# Designing a minibinder against a Corynebacterium cell division protein

Target, a Corynebacterium cell division protein (possibly one domain): MEPLNPVQIERDLRETNQRIYKGVEIVSKRYAEFLKAKSEYEDAQAHALLAAEGSIKDKEAQATIATKESRDARDVADAAYRRAKDLLRAVEGEQSALQTISAGIRQAYAGAHHGTP

Starting binder: MEELKEKIREIVEKQLAKAEKIGSSKDNLIIFDVSTELDEKVTLENALDVLKAAREILSEEAEKATPPKKALIKRIAASIARQLKPYIEYQKSR

A model of the two together, with the target as the first chain:
């Protein structure tokens, strides 16, 4: 466990906060990309169903086969979005831990204060 | 290929140098920075090449690293593999 250093804790909080802002931007971008890929897949599915022939089951199978690339692209975009959220959550957890440490340091200093405010 | 590998090397070297400066307590920030920079380079077409380059470069860095740095390098490698897995599965299914 590293020694508690108020100056370094404040620096760490600033750096973590910068990453949170960046992480929010990245999550938003990945979500927009996922929605685009999802929309493209849904359009491809609808077109494939309209072009398919036979029973309902035959049409569904044809559409599933025809849309594998767009479905997979949607799934990759979804995974990228979820990864970005997980990374942001990890950095937010780091910030929360640092905020707790910072609060403890302030309480220790307040209890030991001997002079002017 | 060689251009891609050099870009991956620049990312890894920059972030490992930063990790030495800021200490091991901030490994999550280093992993975040590597992930975000790699995400800007990866495509559906190059994910396997990115993984291969990253593994080679990280292996080189691990050979000359101290134990705490080796541990960070292992975490970075695992993070990259998780990040690229869906892209590589997409490539394999084509």
């Amino acid at each position: 466990m590293e020694p508690l250093n108020p100056v370094q804790i404040e620096r760490d909080l600033r750096e973590t906060n910068q990453r949170i802002y960046k992480g929010v931007e990245i999550v938003s971008k990945r979500y927009a990309e996922f929605l685009k890929a999802k929309s493209e897949y849904e359009d491809a599915q609808a077109h494939a169903l309209l072009a398919a022939e036979g029973s309902i089951k035959d049409k569904e199978a044809q559409a599933t086969i025809a849309t594998k690339e767009s479905r997979d692209a949607r799934d990759v975009a979804d995974a990228a979005y979820r990864r970005a959220k997980d990374l942001l959550r990890a950095v937010e957890g780091e910030q929360s831990a640092l905020q707790t440490i910072s609060a403890g340091i302030r309480q220790a200093y307040a209890g030991a204060h001997h002079g002017t405010p | 290929m060689e251009e891609l590998k050099e870009k991956i090397r620049e990312i890894v070297e920059k972030q490992l140098a930063k990790a030495e400066k800021i200490g091991s307590s901030k490994d999550n920030l280093i992993i975040f920075d590597v992930s975000t920079e790699l995400d800007e380079k990866v495509t559906l077409e190059n994910a396997l090449d990115v993984l291969k380059a990253a593994r080679e470069i990280l292996s080189e860095e691990a050979e000359k690293a101290t134990p705490p740095k080796k541990a960070l390098i292992k975490r970075i490698a695992a993070s990259i593999a998780r990040q690229l897995k869906p892209y590589i599965e997409y490539q394999k299914s084509r």

All structures and binding effects here are computed predictions, not measurements.

## Helix 2, helix 4 and nearby loops

Q: Do the binder substitutions L29H, F32L and Q83Y impair binding?

A: Yes, predicted binding is severely impaired. On binder helix 2, L29 rests against target V91, and F32 against target R19, K22, G23, L87 and V91. Binder Q83, on helix 4, only grazes target R83. The mutant cannot be placed reliably, perhaps because it gives up hydrophobic packing.

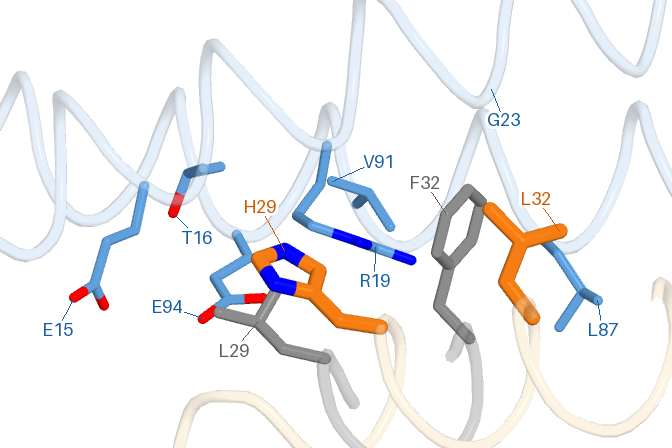
F32L and L29H near target R19, L87 and V91, with old side chains gray, new ones orange and target residues blue. Here and below, any dashes link polar atoms that lie close in one sampled model; some don't hold up in repeat predictions, and the text doesn't count them.

Q: Is the D39S, Y87L mutant an improvement over the baseline, still the starting binder?

A: No, it is predicted to be a long step backward. Binder D39 on helix 2 forms a salt bridge with target R30, and binder Y87 on helix 4 covers target V76. No dependable pose emerges, and losing either the charge or the ring could be responsible.

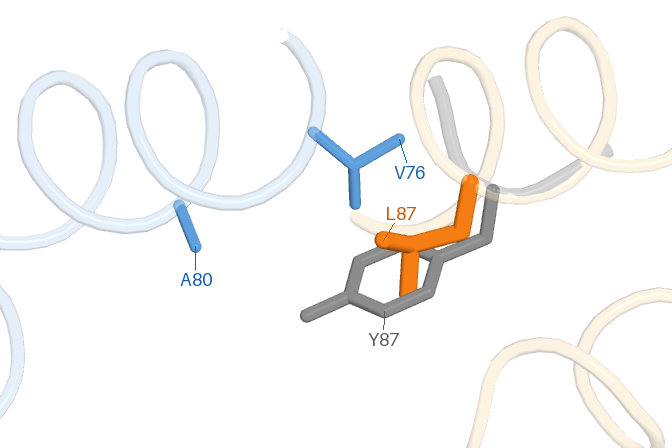
Y87L laid onto the baseline pose, beside target V76 and A80.

Q: Would S25D and K26D be worth keeping?

A: No, modelled binding declines. In the binder loop before helix 2, K26 pairs with target D12. Aspartate loses that salt bridge and sits near target E94, where like charges probably repel. Binder S25 only brushes that glutamate, and its replacement finds no steady partner.

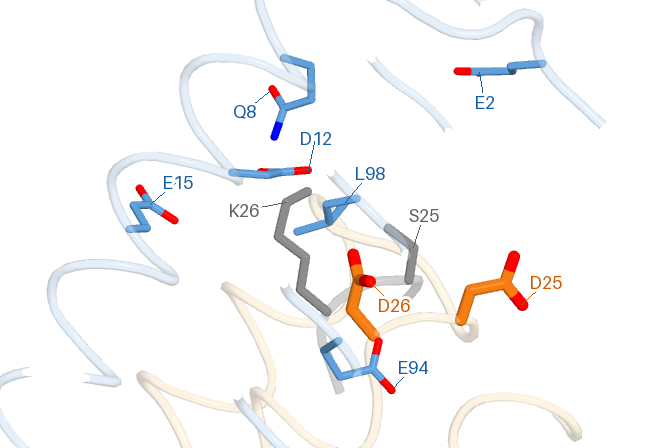
K26D and S25D near target D12, E15 and E94.

Q: Judge the K26H, S79W mutant: does binding drop?

A: Yes, it is predicted to drop. Mostly neutral histidine is probably a poor partner for target D12, and bulky tryptophan replaces a helix 4 serine that hydrogen bonds to target R83. Where the new side chains settle is uncertain.

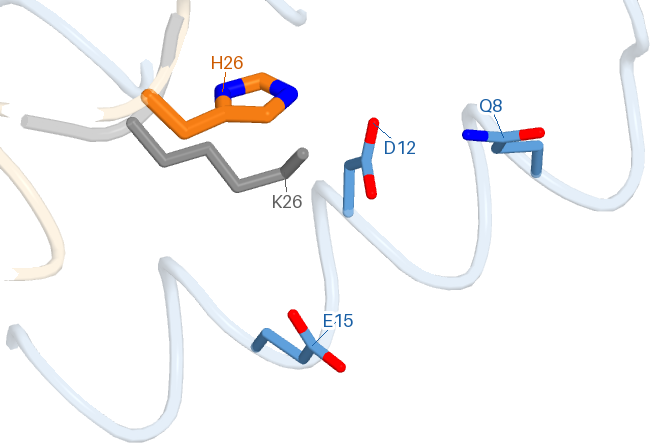
K26H near target Q8, D12 and E15.

Q: Do F32V, D33V and R82W impair binding?

A: Yes, computed binding is impaired, with no reliable pose. Binder R82 on helix 4 lies near the similarly charged target R83. Any relief from removing it seems outweighed in a mutant that also gives up the binder's F32 ring and its D33 salt bridge to target R19.

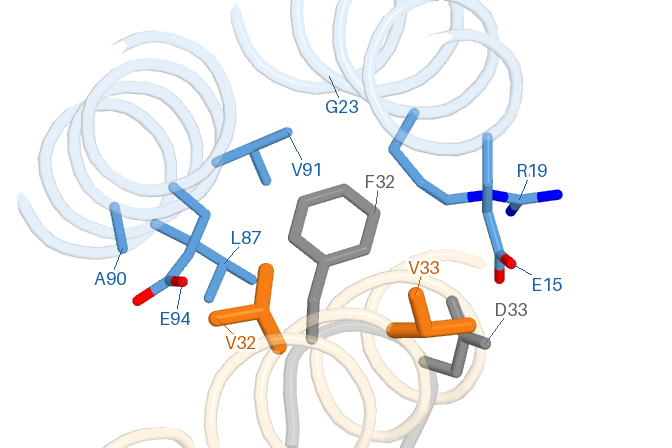
F32V and D33V near target R19, L87 and V91.

Q: Does the S79W, P86F mutant improve on the baseline?

A: No, the prediction is a step backward. Binder P86 sits against target V76 and A79, while binder S79 bonds to target R83. Two large rings may crowd this face of helix 4, though the mutant's placement is too uncertain to tell.

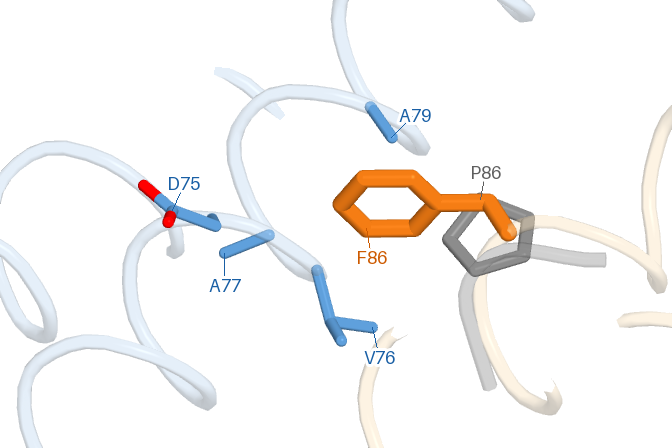
P86F laid onto the baseline pose, near target V76 and A79.

Q: If L29F and F32M were adopted, would they be worth keeping?

A: No, binding is expected to decline. Both original residues touch target V91, and both replacements remain hydrophobic, yet no clear pose results. This suggests that shape matters here as well as oiliness.

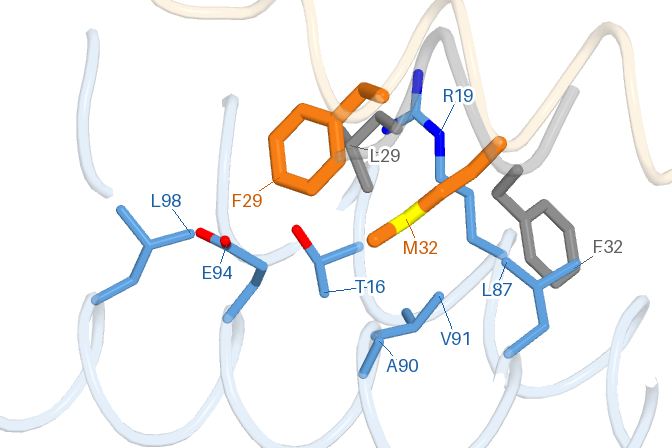
F32M and L29F near target R19, L87 and V91.

Q: Consider the loop substitutions G23D and L44R: does binding drop?

A: No, predicted binding climbs, and both enter the baseline. Binder L44 scarcely reaches target V76, whereas the longer arginine lies against it. That added reach may explain the gain, since binder position 23 has no steady contact before or after. Neither substitution is tested alone, however, and some contacts disappear, including that of binder L29 with target V91.

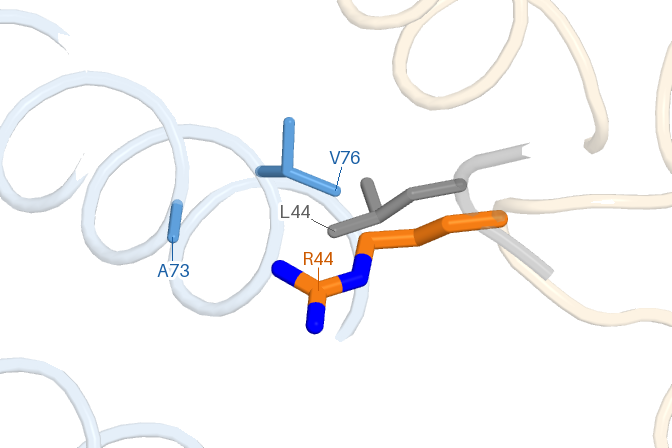
L44R beside target A73 and V76.

Q: Do R44S and Y90I impair binding?

A: Yes, modelled binding is impaired. The short serine loses target V76. On binder helix 4, isoleucine keeps the tyrosine's contacts with target D72 and V76 but misses target A73. Thinner coverage here plausibly outweighs gains elsewhere, such as a salt bridge from binder K26 to target E15.

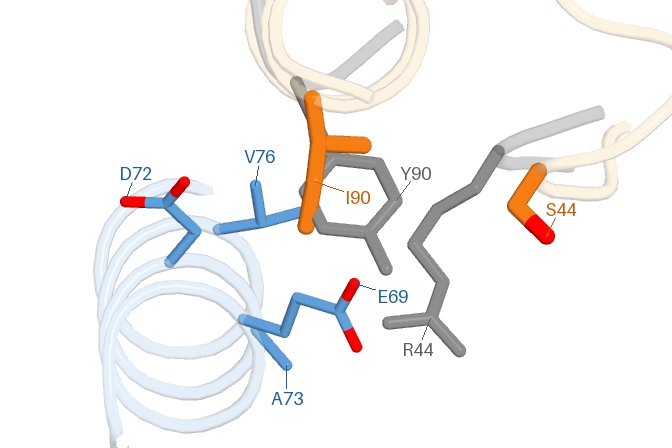
Y90I and R44S near target D72, A73 and V76.

Q: Is the L29Y, S79Y, Q83R mutant an improvement over the baseline?

A: No, it is a major predicted setback, with no trustworthy pose. Tyrosines may be too bulky where binder L29 meets target R19 and E94, or where binder S79 hydrogen bonds to target R83. Binder Q83 also leans on that target arginine, so making it positive could add repulsion.

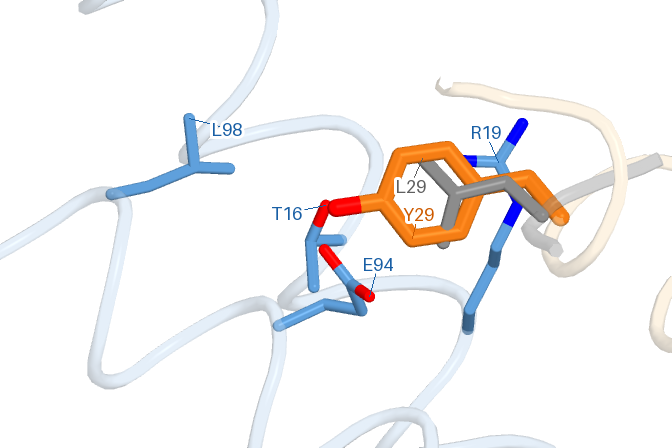
L29Y near target T16, R19, E94 and L98.

## Around helix 2 and its flanking loops

Q: Would K26Y and S35W be worth adopting?

A: Yes, predicted binding improves, and both join the baseline. The tyrosine trades the salt bridge with target D12 for packing against target E10, L13, R14 and L98, plus a hydrogen bond to target R14. On helix 2, tryptophan reaches target I26, A84 and L87, where serine hardly made contact.

The binder also shifts, bringing its K21 and I22 onto target I9. Burying more nonpolar surface is a likely benefit, though each ring's share is unknown.

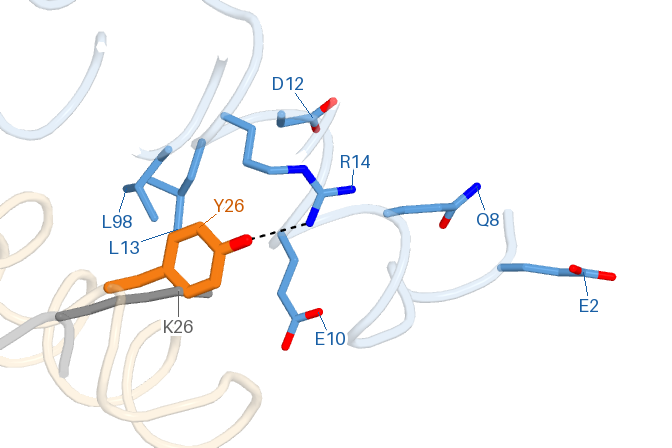
K26Y among target E10, D12, L13, R14 and L98.

Q: Judge the Y26M, T36Y, Y90H mutant: does binding drop?

A: Yes, computed binding drops steeply, leaving the pose unresolved. The binder loses the well-connected Y26 ring and the Y90 side chain that covers target D72, A73 and V76. Its compact T36, tucked against target K22 and I26, becomes much larger. Any of these could be costly.

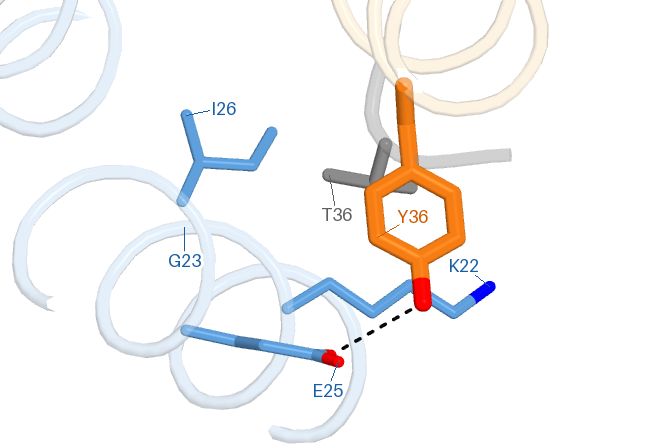
T36Y near target K22, G23, E25 and I26.

Q: Do S25K and F32I impair binding?

A: Yes, greatly, according to the prediction. Binder F32 spans target R19, G23, L87, L88 and V91, but isoleucine retains only target V91. The new lysine makes no lasting contact, so the likelier cause is that a short, branched side chain cannot fill the ring's place.

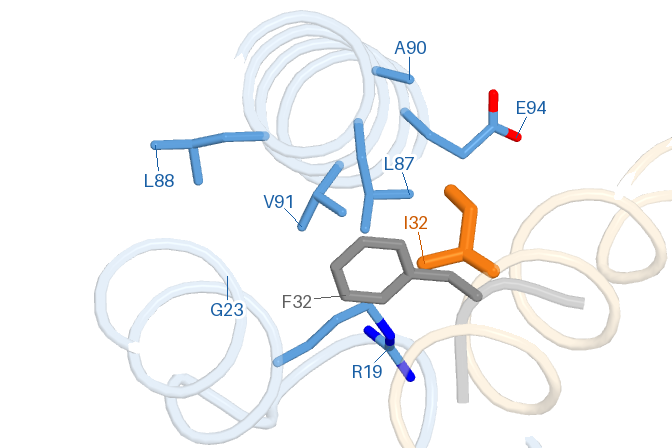
F32I among target R19, G23, L87, L88 and V91.

Q: Is the K21R, D33E, D39A mutant better than the baseline?

A: No, its predicted binding is far weaker. Glutamate at binder position 33 still touches target R19 but loses the salt bridge, suggesting that length matters alongside charge. The alanine keeps target I26 but cannot pair with target K29 and R30 as aspartate does. On helix 1, the arginine loses target I9, and the whole pose moves.

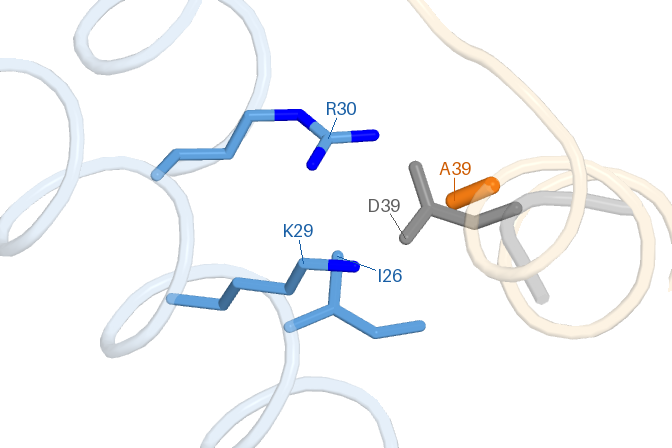
D39A beside target I26, K29 and R30.

Q: Would R44L and E89K be worth keeping?

A: No, modelled binding declines sharply. Neither binder position 44, now away from target V76, nor binder position 89 on helix 4 holds a steady contact before or after. The binder shifts and its K21 and I22 leave target I9, but direct contacts do not explain why.

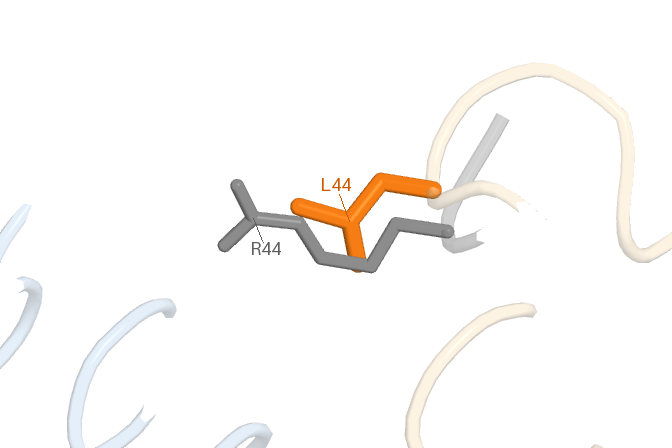
R44L, with no target residue close enough to draw.

Q: Consider Y26K, W35V and P86L together: does binding drop?

A: Yes, predicted binding falls a long way as the pose shifts. Lysine recovers the salt bridge to target D12 but forfeits the tyrosine's packing. Valine keeps only target L87 of the tryptophan's partners, and leucine holds target A79 while losing target A80 and R83. The restored charge pair apparently cannot repay so much lost packing.

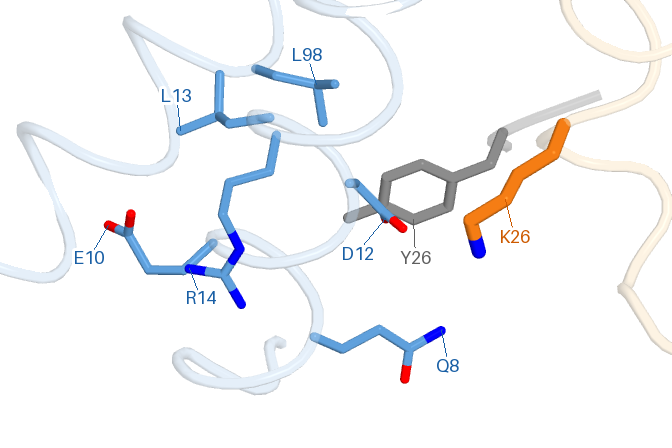
Y26K near target E10, D12, L13, R14 and L98.

Q: Do L29Y, F32W and K85M impair binding?

A: Yes, computed binding suffers badly. Tryptophan keeps the phenylalanine's partners and adds a hydrogen bond to the backbone of target R19. Tyrosine exchanges target L13 and L98 for target T16 and E94, and methionine removes a helix 4 positive charge near target R83. These local changes hardly explain the loss, but binder K21 and I22 leave target I9, so the larger rings may disturb the wider fit.

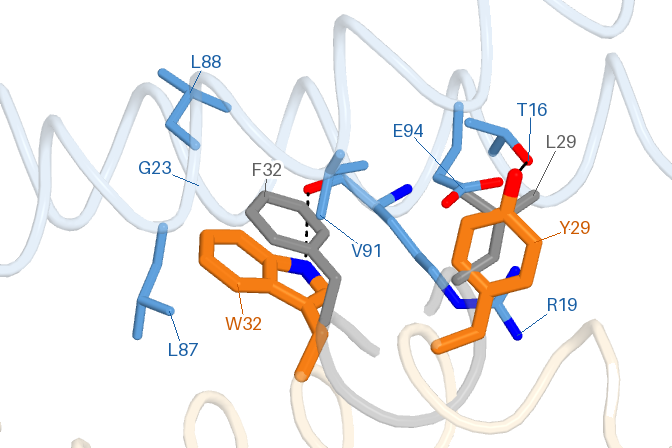
F32W and L29Y near target T16, R19, L87, V91 and E94.

Q: Is the Y26F, K52Q, E89K mutant an improvement over the baseline?

A: Yes, it is a predicted improvement, and all three are carried forward. The pose shifts, and binder F26, lacking the tyrosine's hydroxyl, lies against target E94, L98 and I101, a partly hydrophobic patch that plausibly suits it. Binder N28 gains target A90 and a backbone hydrogen bond with target E94, while binder K21 and I22 release target I9, so those contacts appear dispensable.

Binder Q52 on helix 3 has no steady partner, and binder K89 only skims target K68 and D72. The contacts point toward Y26F, but no mutant isolates it.

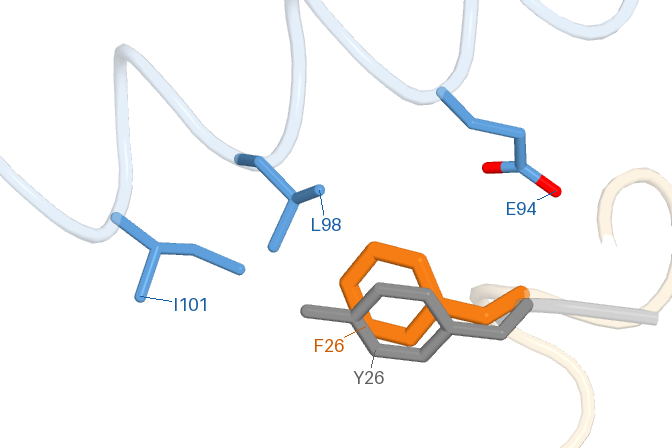
Y26F near target E94, L98 and I101, with the old binder laid onto the new pose.

Q: If F26H and I31Q were adopted, would they be worth keeping?

A: No, binding is predicted to decline greatly. Histidine leaves target E94, L98 and I101 and only brushes target D12, as might be expected of a smaller, more polar ring. On helix 2, glutamine loses the isoleucine's faint contact with target L87. Binder N28 also loses its backbone hydrogen bond with target E94.

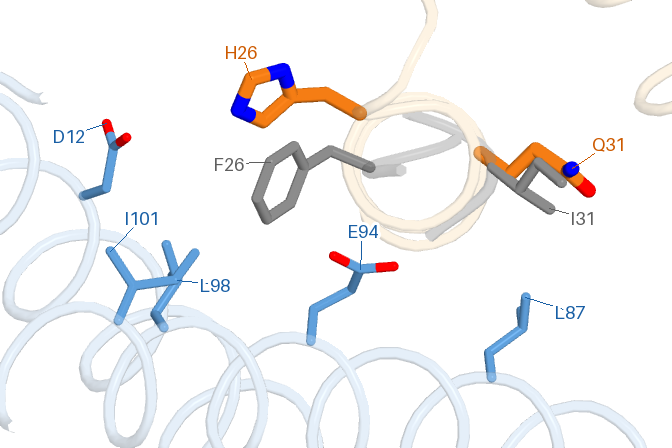
F26H and I31Q near target D12, L87, E94, L98 and I101.

## The whole interface

The best design carries G23D, K26F, S35W, L44R, K52Q and E89K. It is predicted to bind far better than the starting binder, with a confidently modelled interface.

Final binder: MEELKEKIREIVEKQLAKAEKIDSSFDNLIIFDVWTELDEKVTRENALDVLQAAREILSEEAEKATPPKKALIKRIAASIARQLKPYIKYQKSR

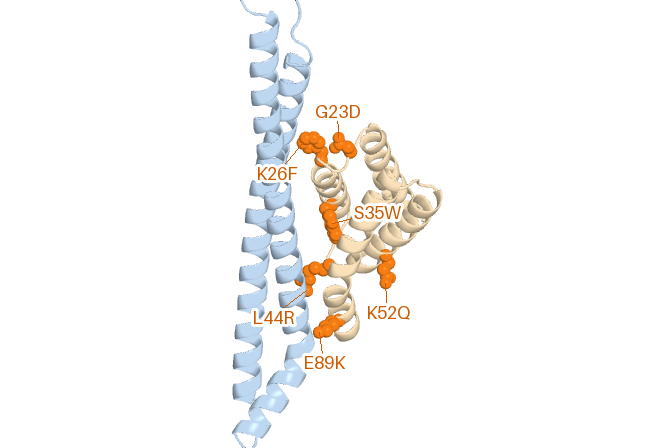
The final complex, with the target pale blue, the binder pale orange and side chains that differ from the start as orange spheres.

Every mutant combines substitutions, so preferences at single positions are inferences. The predictions favor an aromatic core on the binder: F26 against target L98 and I101, F32 against target R19, G23, L87 and V91, and W35 against target R83 and L87. Tyrosine also serves at binder position 26, in a different pose, whereas every mutant replacing binder F32 fares worse.

Beside this core, they favor acidic helix 2 residues facing the target's positive charges. Binder D33, D39 and E40 pair with target R19, R83 and K22, respectively. On helix 4, they favor binder P86, Y87 and Y90 around target V76, with neutral, polar Q83 on the binder hydrogen bonding to target R83. Binder R44 also seems worth retaining, although the final contacts do not show why.

The predictions disfavor mutants with histidine or aspartate at binder position 26, those that shrink the core rings or replace binder D33 or D39, and those that add rings at binder positions 29, 36, 79 or 86. Extra bulk appears to pay where it reaches uncovered hydrophobic surface, as at binder positions 26 and 35.